# Substitutions in a minibinder against a Bradyrhizobium response regulator

The starting design is a helical minibinder of 94 residues. Its target is a response regulator transcription factor from Bradyrhizobium liaoningense, possibly represented by a single domain.

Target sequence: MAAGRVAICPEISEAIARSRLQDDASVIDTLSPREFEILRMLLDGRSAEEIAAAFNLSPKTVSNYHYAIKSKLGVSSDVELVLFGLRSSLIALVEERKH

Starting design: PPLSIDEAYELFREGSSEEVDRALGRAVGRVRRILKAASPSDYEFYSPDSPRGLAFYRREFDREFRGVEISDSFRELAFRLFLLIVRELLRLRQ

Predicted starting complex, target first:
Amino acid sequence: MAAGRVAICPEISEAIARSRLQDDASVIDTLSPREFEILRMLLDGRSAEEIAAAFNLSPKTVSNYHYAIKSKLGVSSDVELVLFGLRSSLIALVEERKH
Amino acid sequence: PPLSIDEAYELFREGSSEEVDRALGRAVGRVRRILKAASPSDYEFYSPDSPRGLAFYRREFDREFRGVEISDSFRELAFRLFLLIVRELLRLRQ
């Protein structure tokens, strides 16, 4: 019997994911228009320098926005931000005419 | 056994760093931009299940991870997570 494998607890992980899906739309609404625009550029993989140029901001100010966005969305890393975008459909490839 | 995105992320998170996290985010963002520009007739070339598609994703991943100092095993975990995200991107474009 080869029982040495450590399993991730999918039931707990799944319950957390479902709770977050129910809250995502309301959390997105807490972003200012500027924060939302910056979020879209972050999800496109744009650098702080590219974002700073687009909004005529300093890279330090963009870094502050980056941190504030992650804090408001309840994520702590850029990969978590990507995962948030996937489950909330912010990075969908579908036609942009729907709002 | 195949990992879910959530399972792969939990393993990735334990070994990640700011540098690794940013590199993966950039790789995903770049692939997303390329997929958004692709026509539907090109989508078969972007399947991660085809040798051509897999090679494309490996190149884009390696581009962003160039010079990132991590173990080979962790790099492959990061690549697996990257492909799981790509599969979801392709699913969502439908």

Every structure and outcome here reflects a computational prediction of the interface rather than a laboratory measurement.

Binder helices 1, 2 and 5 cover a hydrophobic patch formed by target Val79, Val82, Leu83 and Leu86. Beside it, binder Tyr9 and Asp21 hydrogen-bond to target Ser77, while binder Arg32 and Arg33 reach target Asp44. Each step alters the incumbent, the best binder design so far.

## Step 1: D21N

Binder Asp21, in helix 2, hydrogen-bonds to target Ser77 and the backbone of target Asp78 and Val79, despite the nearby negative charge of Asp78. Next to the incumbent, the D21N variant is predicted to bind far worse, and it is discarded. No reliable pose emerges. The carboxylate's ability to accept hydrogen bonds probably outweighs the charge repulsion.

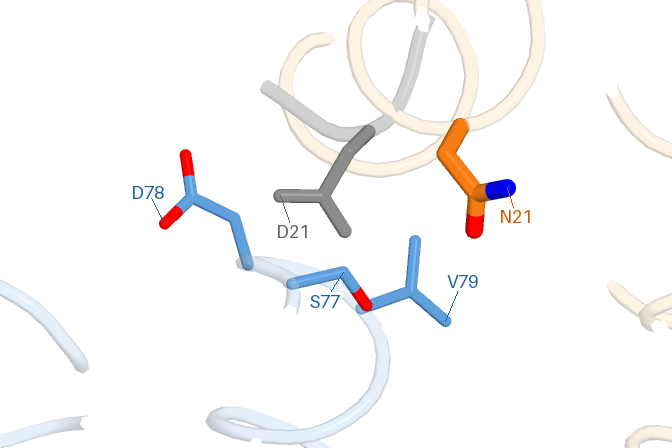
D21N beside target Ser77, Asp78 and Val79, with the old side chain gray, the new one orange and target residues blue. The close-ups each come from a single predicted structure, whose polar contacts are dashed; only those that persist from model to model count as bonds in the text.

## Step 2: F12H and R22M

Binder Phe12, in helix 1, rests against target Val79, and binder Arg22, in helix 2, grazes target Asp78. Under F12H and R22M, predicted affinity falls sharply, so the incumbent stands. The binder cannot be placed with confidence. A polar histidine may suit Val79 poorly, although the two effects are not separated.

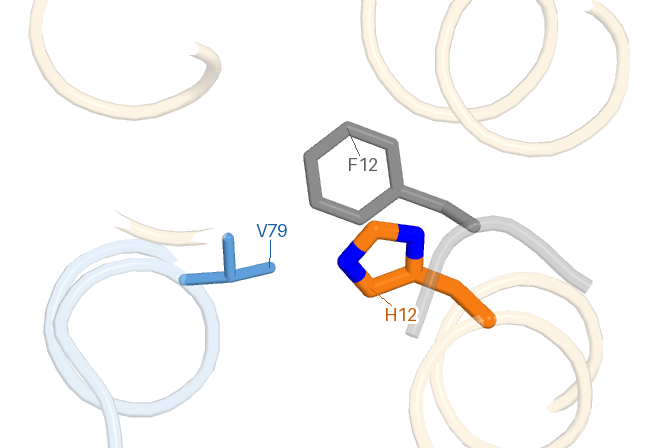
F12H beside target Val79.

## Step 3: G25A

Binder Gly25, in helix 2, has no steady contact with the target. G25A makes predicted binding far stronger, and the variant becomes the incumbent. Ala25 lies against target Asp78. Its methyl group plausibly fills a small gap, and alanine also favors a helix more than glycine does.

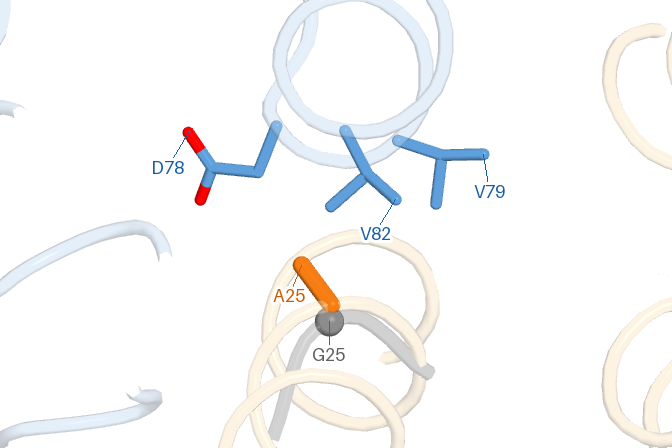
G25A with target Asp78, Val79 and Val82.

## Step 4: D21V and A25W

Binder Asp21 supplies the hydrogen bonds around target Ser77, and both it and binder Ala25 touch target Asp78. The variant with D21V and A25W is predicted to bind far worse than the incumbent and is dropped. It has no dependable pose. Valine cannot make side-chain hydrogen bonds and tryptophan is probably too large, so either could be responsible.

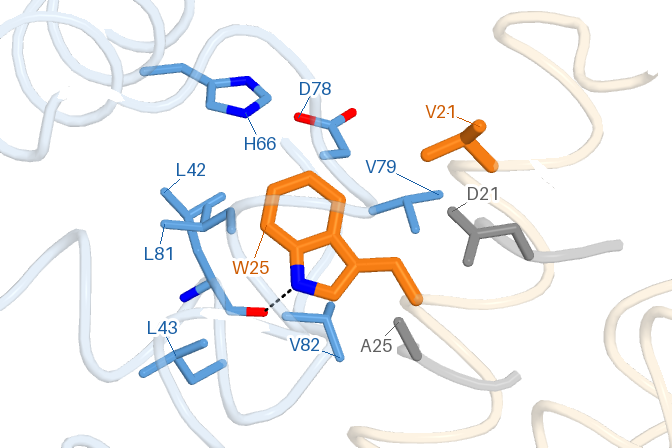
D21V and A25W among target residues including Leu43, Asp78, Val79 and Val82.

## Step 5: I5V

Binder Ile5, in helix 1, contacts target Leu83. Under I5V, computed affinity hardly moves, and isoleucine stays. The shorter valine only brushes Leu83, suggesting that close packing here contributes little.

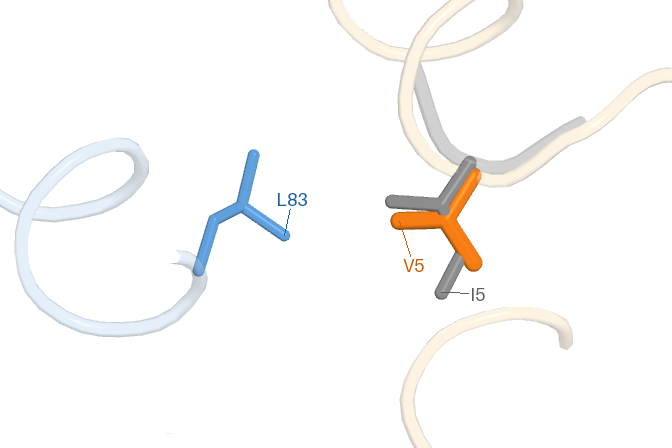
I5V beside target Leu83, with the old binder overlaid on the new pose.

## Step 6: L89R

Binder Leu89, in helix 5, sits against target Leu86 and Ile91. L89R makes modelled binding far weaker and is not kept. Arginine scarcely reaches Leu86, and the pose shifts, separating binder Arg32 from target Ile91 and binder Leu35 from target Leu93. This nonpolar surface probably accommodates a charge poorly.

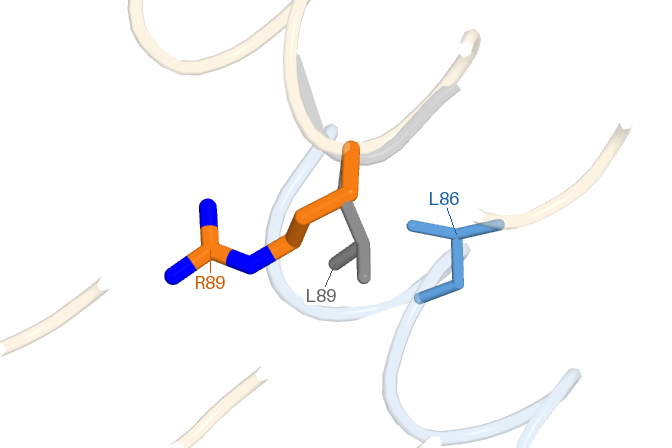
L89R beside target Leu86, with the old binder overlaid on the new pose.

## Step 7: V28M and K36I

In binder helix 2, Val28 touches target Val82 and Lys36 touches target Leu93. Next to the incumbent, the variant with V28M and K36I is expected to bind worse, and neither is retained. Both new side chains keep the same partners, so the contacts do not explain the decline.

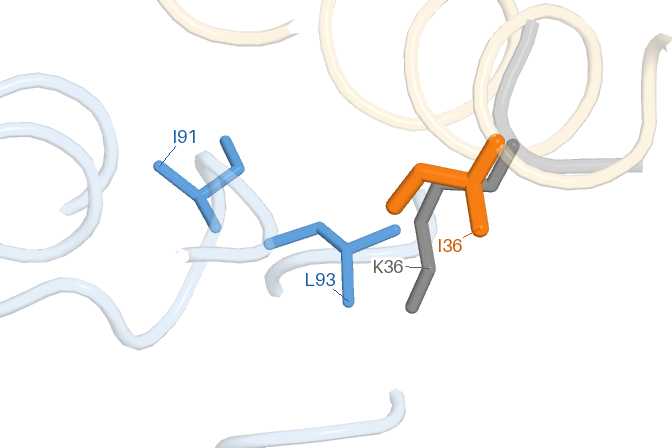
K36I near target Ile91 and Leu93, with the old binder overlaid on the new pose.

## Step 8: R33E

Binder Arg33, in helix 2, hydrogen-bonds to the backbone of target Asp44 and leans on both that residue and the like-charged target Arg46. Under R33E, predicted affinity moves downward, so arginine stays. Glu33 gains a salt bridge with Arg46 but loses the backbone bond and lies near the negative Asp44. The pose shifts, breaking contacts with target Ile91 and Leu93. These costs apparently exceed the benefit of the new charge pair.

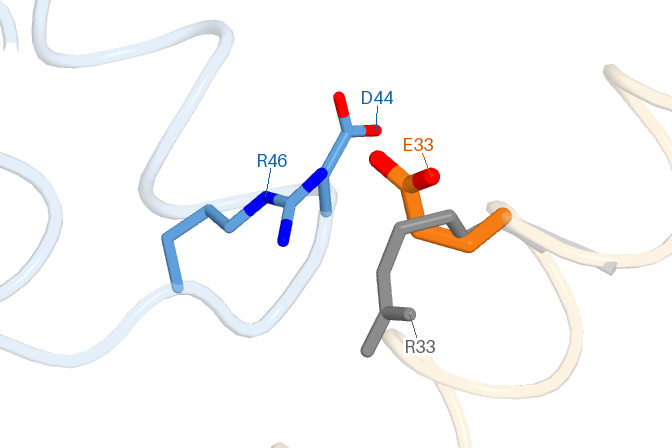
R33E near target Asp44 and Arg46, with the old binder overlaid on the new pose.

## Step 9: R32L and R93K

Binder Arg32, in helix 2, forms a salt bridge with target Asp44, hydrogen-bonds to the backbone of target Leu90 and Ile91, and rests on Ile91. Binder Arg93, in helix 5, contacts target Leu93. R32L and R93K leave predicted binding about the same, and the incumbent stands. Leu32 packs against Asp44 and Ile91, Lys93 has no steady partner, and binder Val28 leaves target Val82. Nonpolar packing at position 32 may compensate for the lost polar bonds.

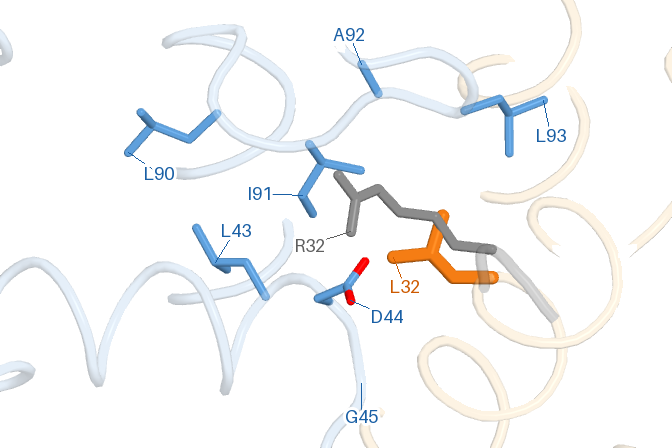
R32L among target residues including Asp44, Leu90 and Ile91.

## Step 10: L24F and L35N

In binder helix 2, Leu24 meets target Val79 and Leu35 meets target Leu93. Compared with the incumbent, the variant with L24F and L35N is predicted to bind worse and is set aside. Phe24 still reaches Val79, but binder Asn35 and Lys36 lose Leu93. Binder Ile5 also leaves target Leu83, and binder Tyr9 loses its bond to target Ser77. Added bulk at position 24, added polarity at 35, or both could be the cause.

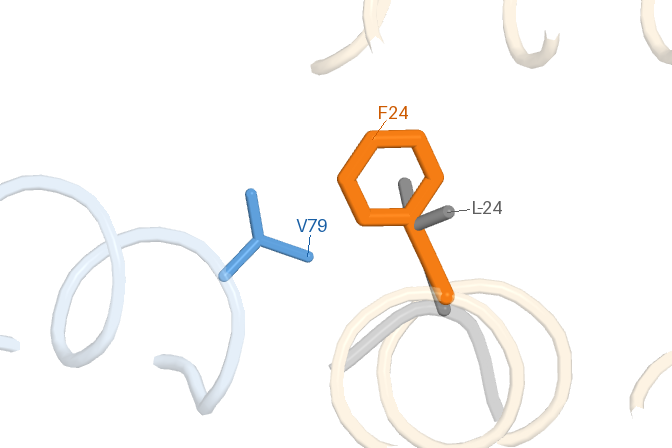
L24F beside target Val79.

## Step 11: S16A and Y43L

Binder Ser16, in a loop, has no steady target contact, and binder Tyr43, in helix 3, only skims target Leu93. Under S16A and Y43L, computed affinity moves upward, and both join the incumbent. Neither new residue touches the target consistently, so the contacts leave the gain unexplained.

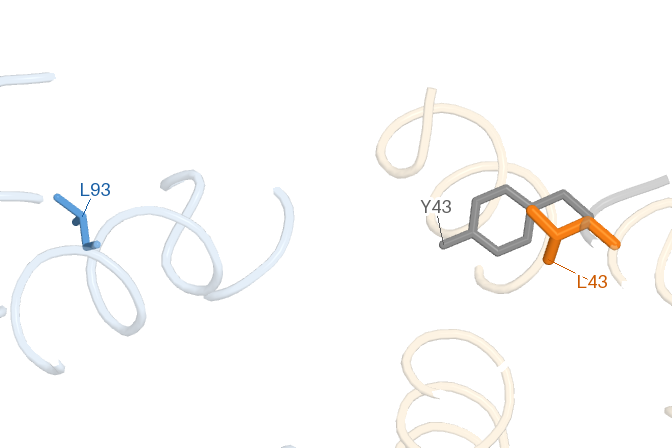
Y43L with target Leu93.

## Step 12: R32Y

In this incumbent, binder Arg32 pairs with target Asp44 and lies against target Ile91. R32Y makes predicted binding stronger and is carried forward. Tyr32 gives up the salt bridge, spreads across target Ile91, Ala92 and Leu93, and hydrogen-bonds to the Ala92 backbone. Binder Leu89 also gains Ala92 and Leu93, while binder Glu88 leaves target Leu86. A broad ring with a polar tip seems to fit this target loop better than arginine or leucine.

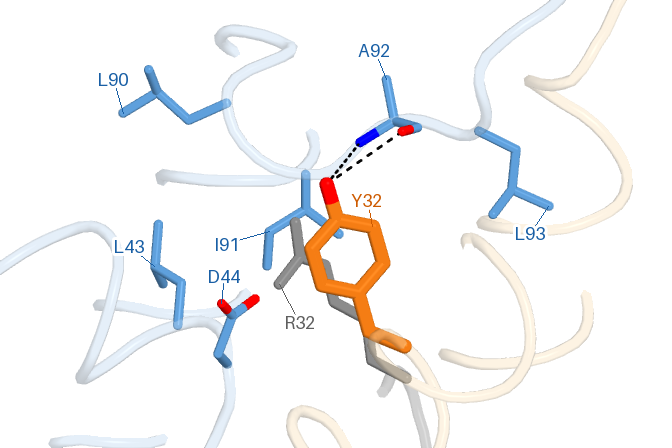
R32Y among target residues including Asp44, Ile91, Ala92 and Leu93.

## Step 13: R22Q and P40S

Binder Arg22 now forms a salt bridge with target Asp78, and binder Pro40, in helix 3, touches target Glu95. The variant with R22Q and P40S is predicted to bind about as well as the incumbent, which stays. Both new residues make only glancing contacts. Binder Arg26 loses target Ser47, while binder Glu88 regains target Leu86. The salt bridge and proline contact appear dispensable.

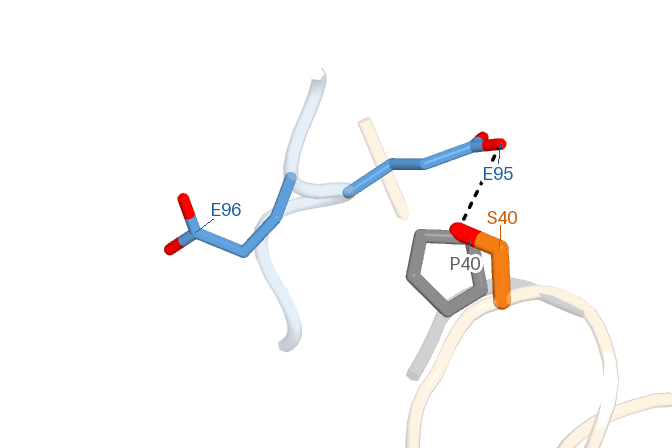
P40S near target Glu95 and Glu96.

## Step 14: R22F and R93I

Binder Arg22 pairs with target Asp78, and binder Arg93 lies along target Leu93 and Glu95. Under R22F and R93I, modelled affinity declines, and the pair is discarded. Phe22 merely grazes Asp78, and Ile93 has no steady contact. Binder Tyr32 loses target Ala92, although packing is gained on target Val79 and Leu86. Since earlier variants tolerate losing either arginine, the hydrophobic replacements or the looser hold on the loop may be responsible.

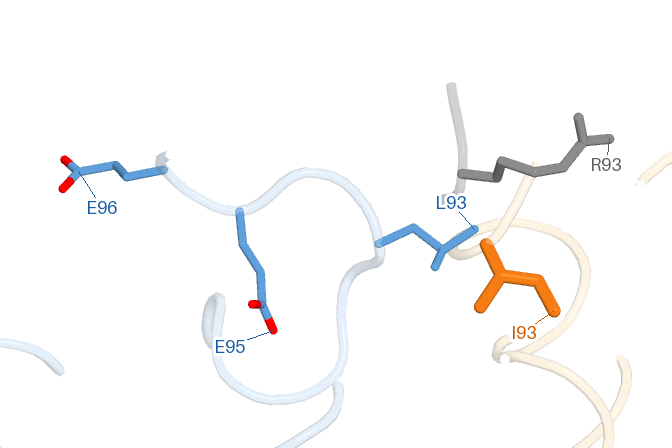
R93I near target Leu93, Glu95 and Glu96.

## Step 15: A25K

Binder Ala25 now nestles against target Asp78 and Val79. A25K makes predicted binding far weaker and is not adopted. No convincing pose is found. Lysine is probably too long for this space, whatever attraction Asp78 might offer.

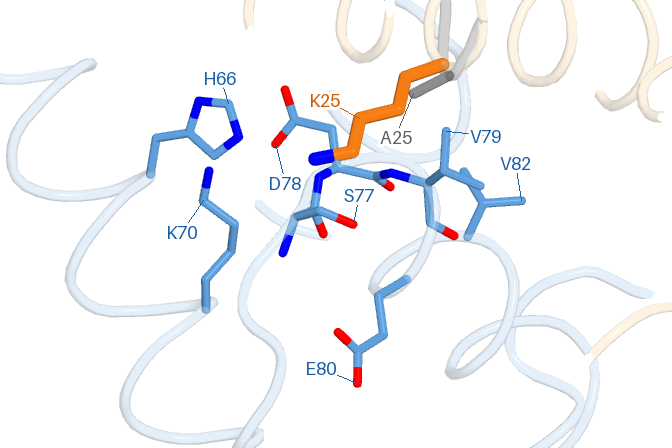
A25K overlaid on the earlier design's pose, among target residues including Asp78, Val79 and Val82.

## Step 16: A25V

The same binder alanine, against target Asp78 and Val79, becomes valine. Next to the incumbent, the A25V variant is predicted to bind far worse, so alanine remains. Val25 keeps both partners and adds target Val82, and binder Tyr9 gains a hydrogen bond to target Glu80. However, binder Arg26, Val28 and Leu89 lose target Ser47, Val82 and Ala92, respectively. The branched side chain may wedge the surfaces apart.

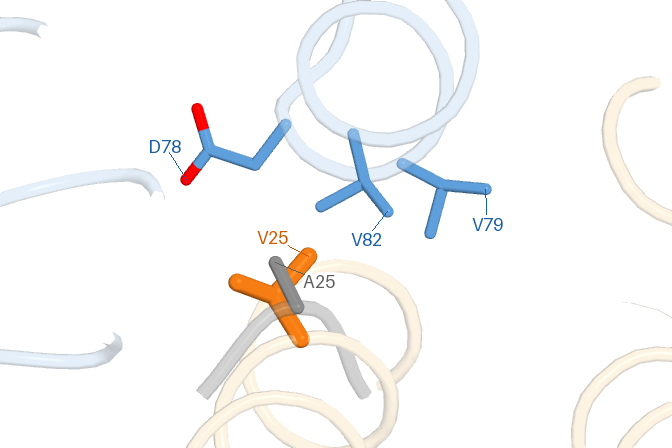
A25V with target Asp78, Val79 and Val82.

## Step 17: I85R

Binder Ile85, in helix 5, rests on target Leu83. Under I85R, expected affinity drops steeply, and the incumbent stands. The variant lacks a reliable pose, plausibly because the earlier one would bury a large charged group against the hydrophobic patch.

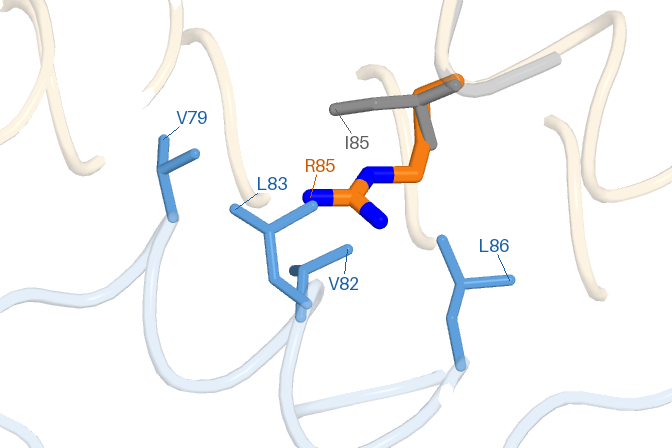
I85R overlaid on the earlier design's pose, with target Val79, Val82, Leu83 and Leu86.

## The design with S16A, G25A, R32Y and Y43L

The best design is the incumbent from step 12. Its interface is modelled with confidence, and it is predicted to bind far better than the starting design.

Final sequence: PPLSIDEAYELFREGASEEVDRALARAVGRVYRILKAASPSDLEFYSPDSPRGLAFYRREFDREFRGVEISDSFRELAFRLFLLIVRELLRLRQ

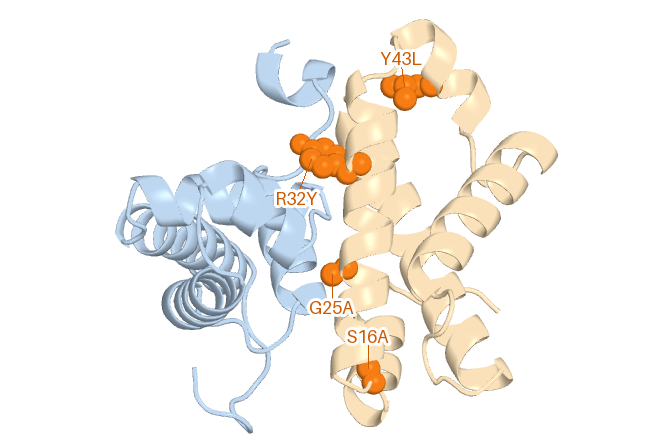
The whole final complex, with the target pale blue, the binder pale orange and side chains that differ from the start as orange spheres.

## What this target wants from a binder

The predictions favor a close fit around target Ser77, Asp78 and Val79. Binder position 21 does best with aspartate as a hydrogen-bond acceptor, and even asparagine is a poor replacement. Position 25 does best with alanine: glycine appears too small, and valine and lysine too large.

They also favor nonpolar side chains at binder positions 85 and 89, facing target Leu83, Leu86 and Ile91. Binder Phe12, Leu24, Val28 and Leu35 supply further hydrophobic packing, though each is tested only within a pair. At position 32, tyrosine lying along the target loop from Ile91 to Leu93 is preferred to arginine paired with target Asp44. At position 33, arginine bonded to the Asp44 backbone is preferred to glutamate.

Binder positions 5, 22, 40 and 93 appear to tolerate conservative or polar replacements. The changes to avoid, according to the predictions, are added bulk at position 25, arginine at 85 or 89, and replacing Asp21 or Arg33 merely because a like charge lies nearby.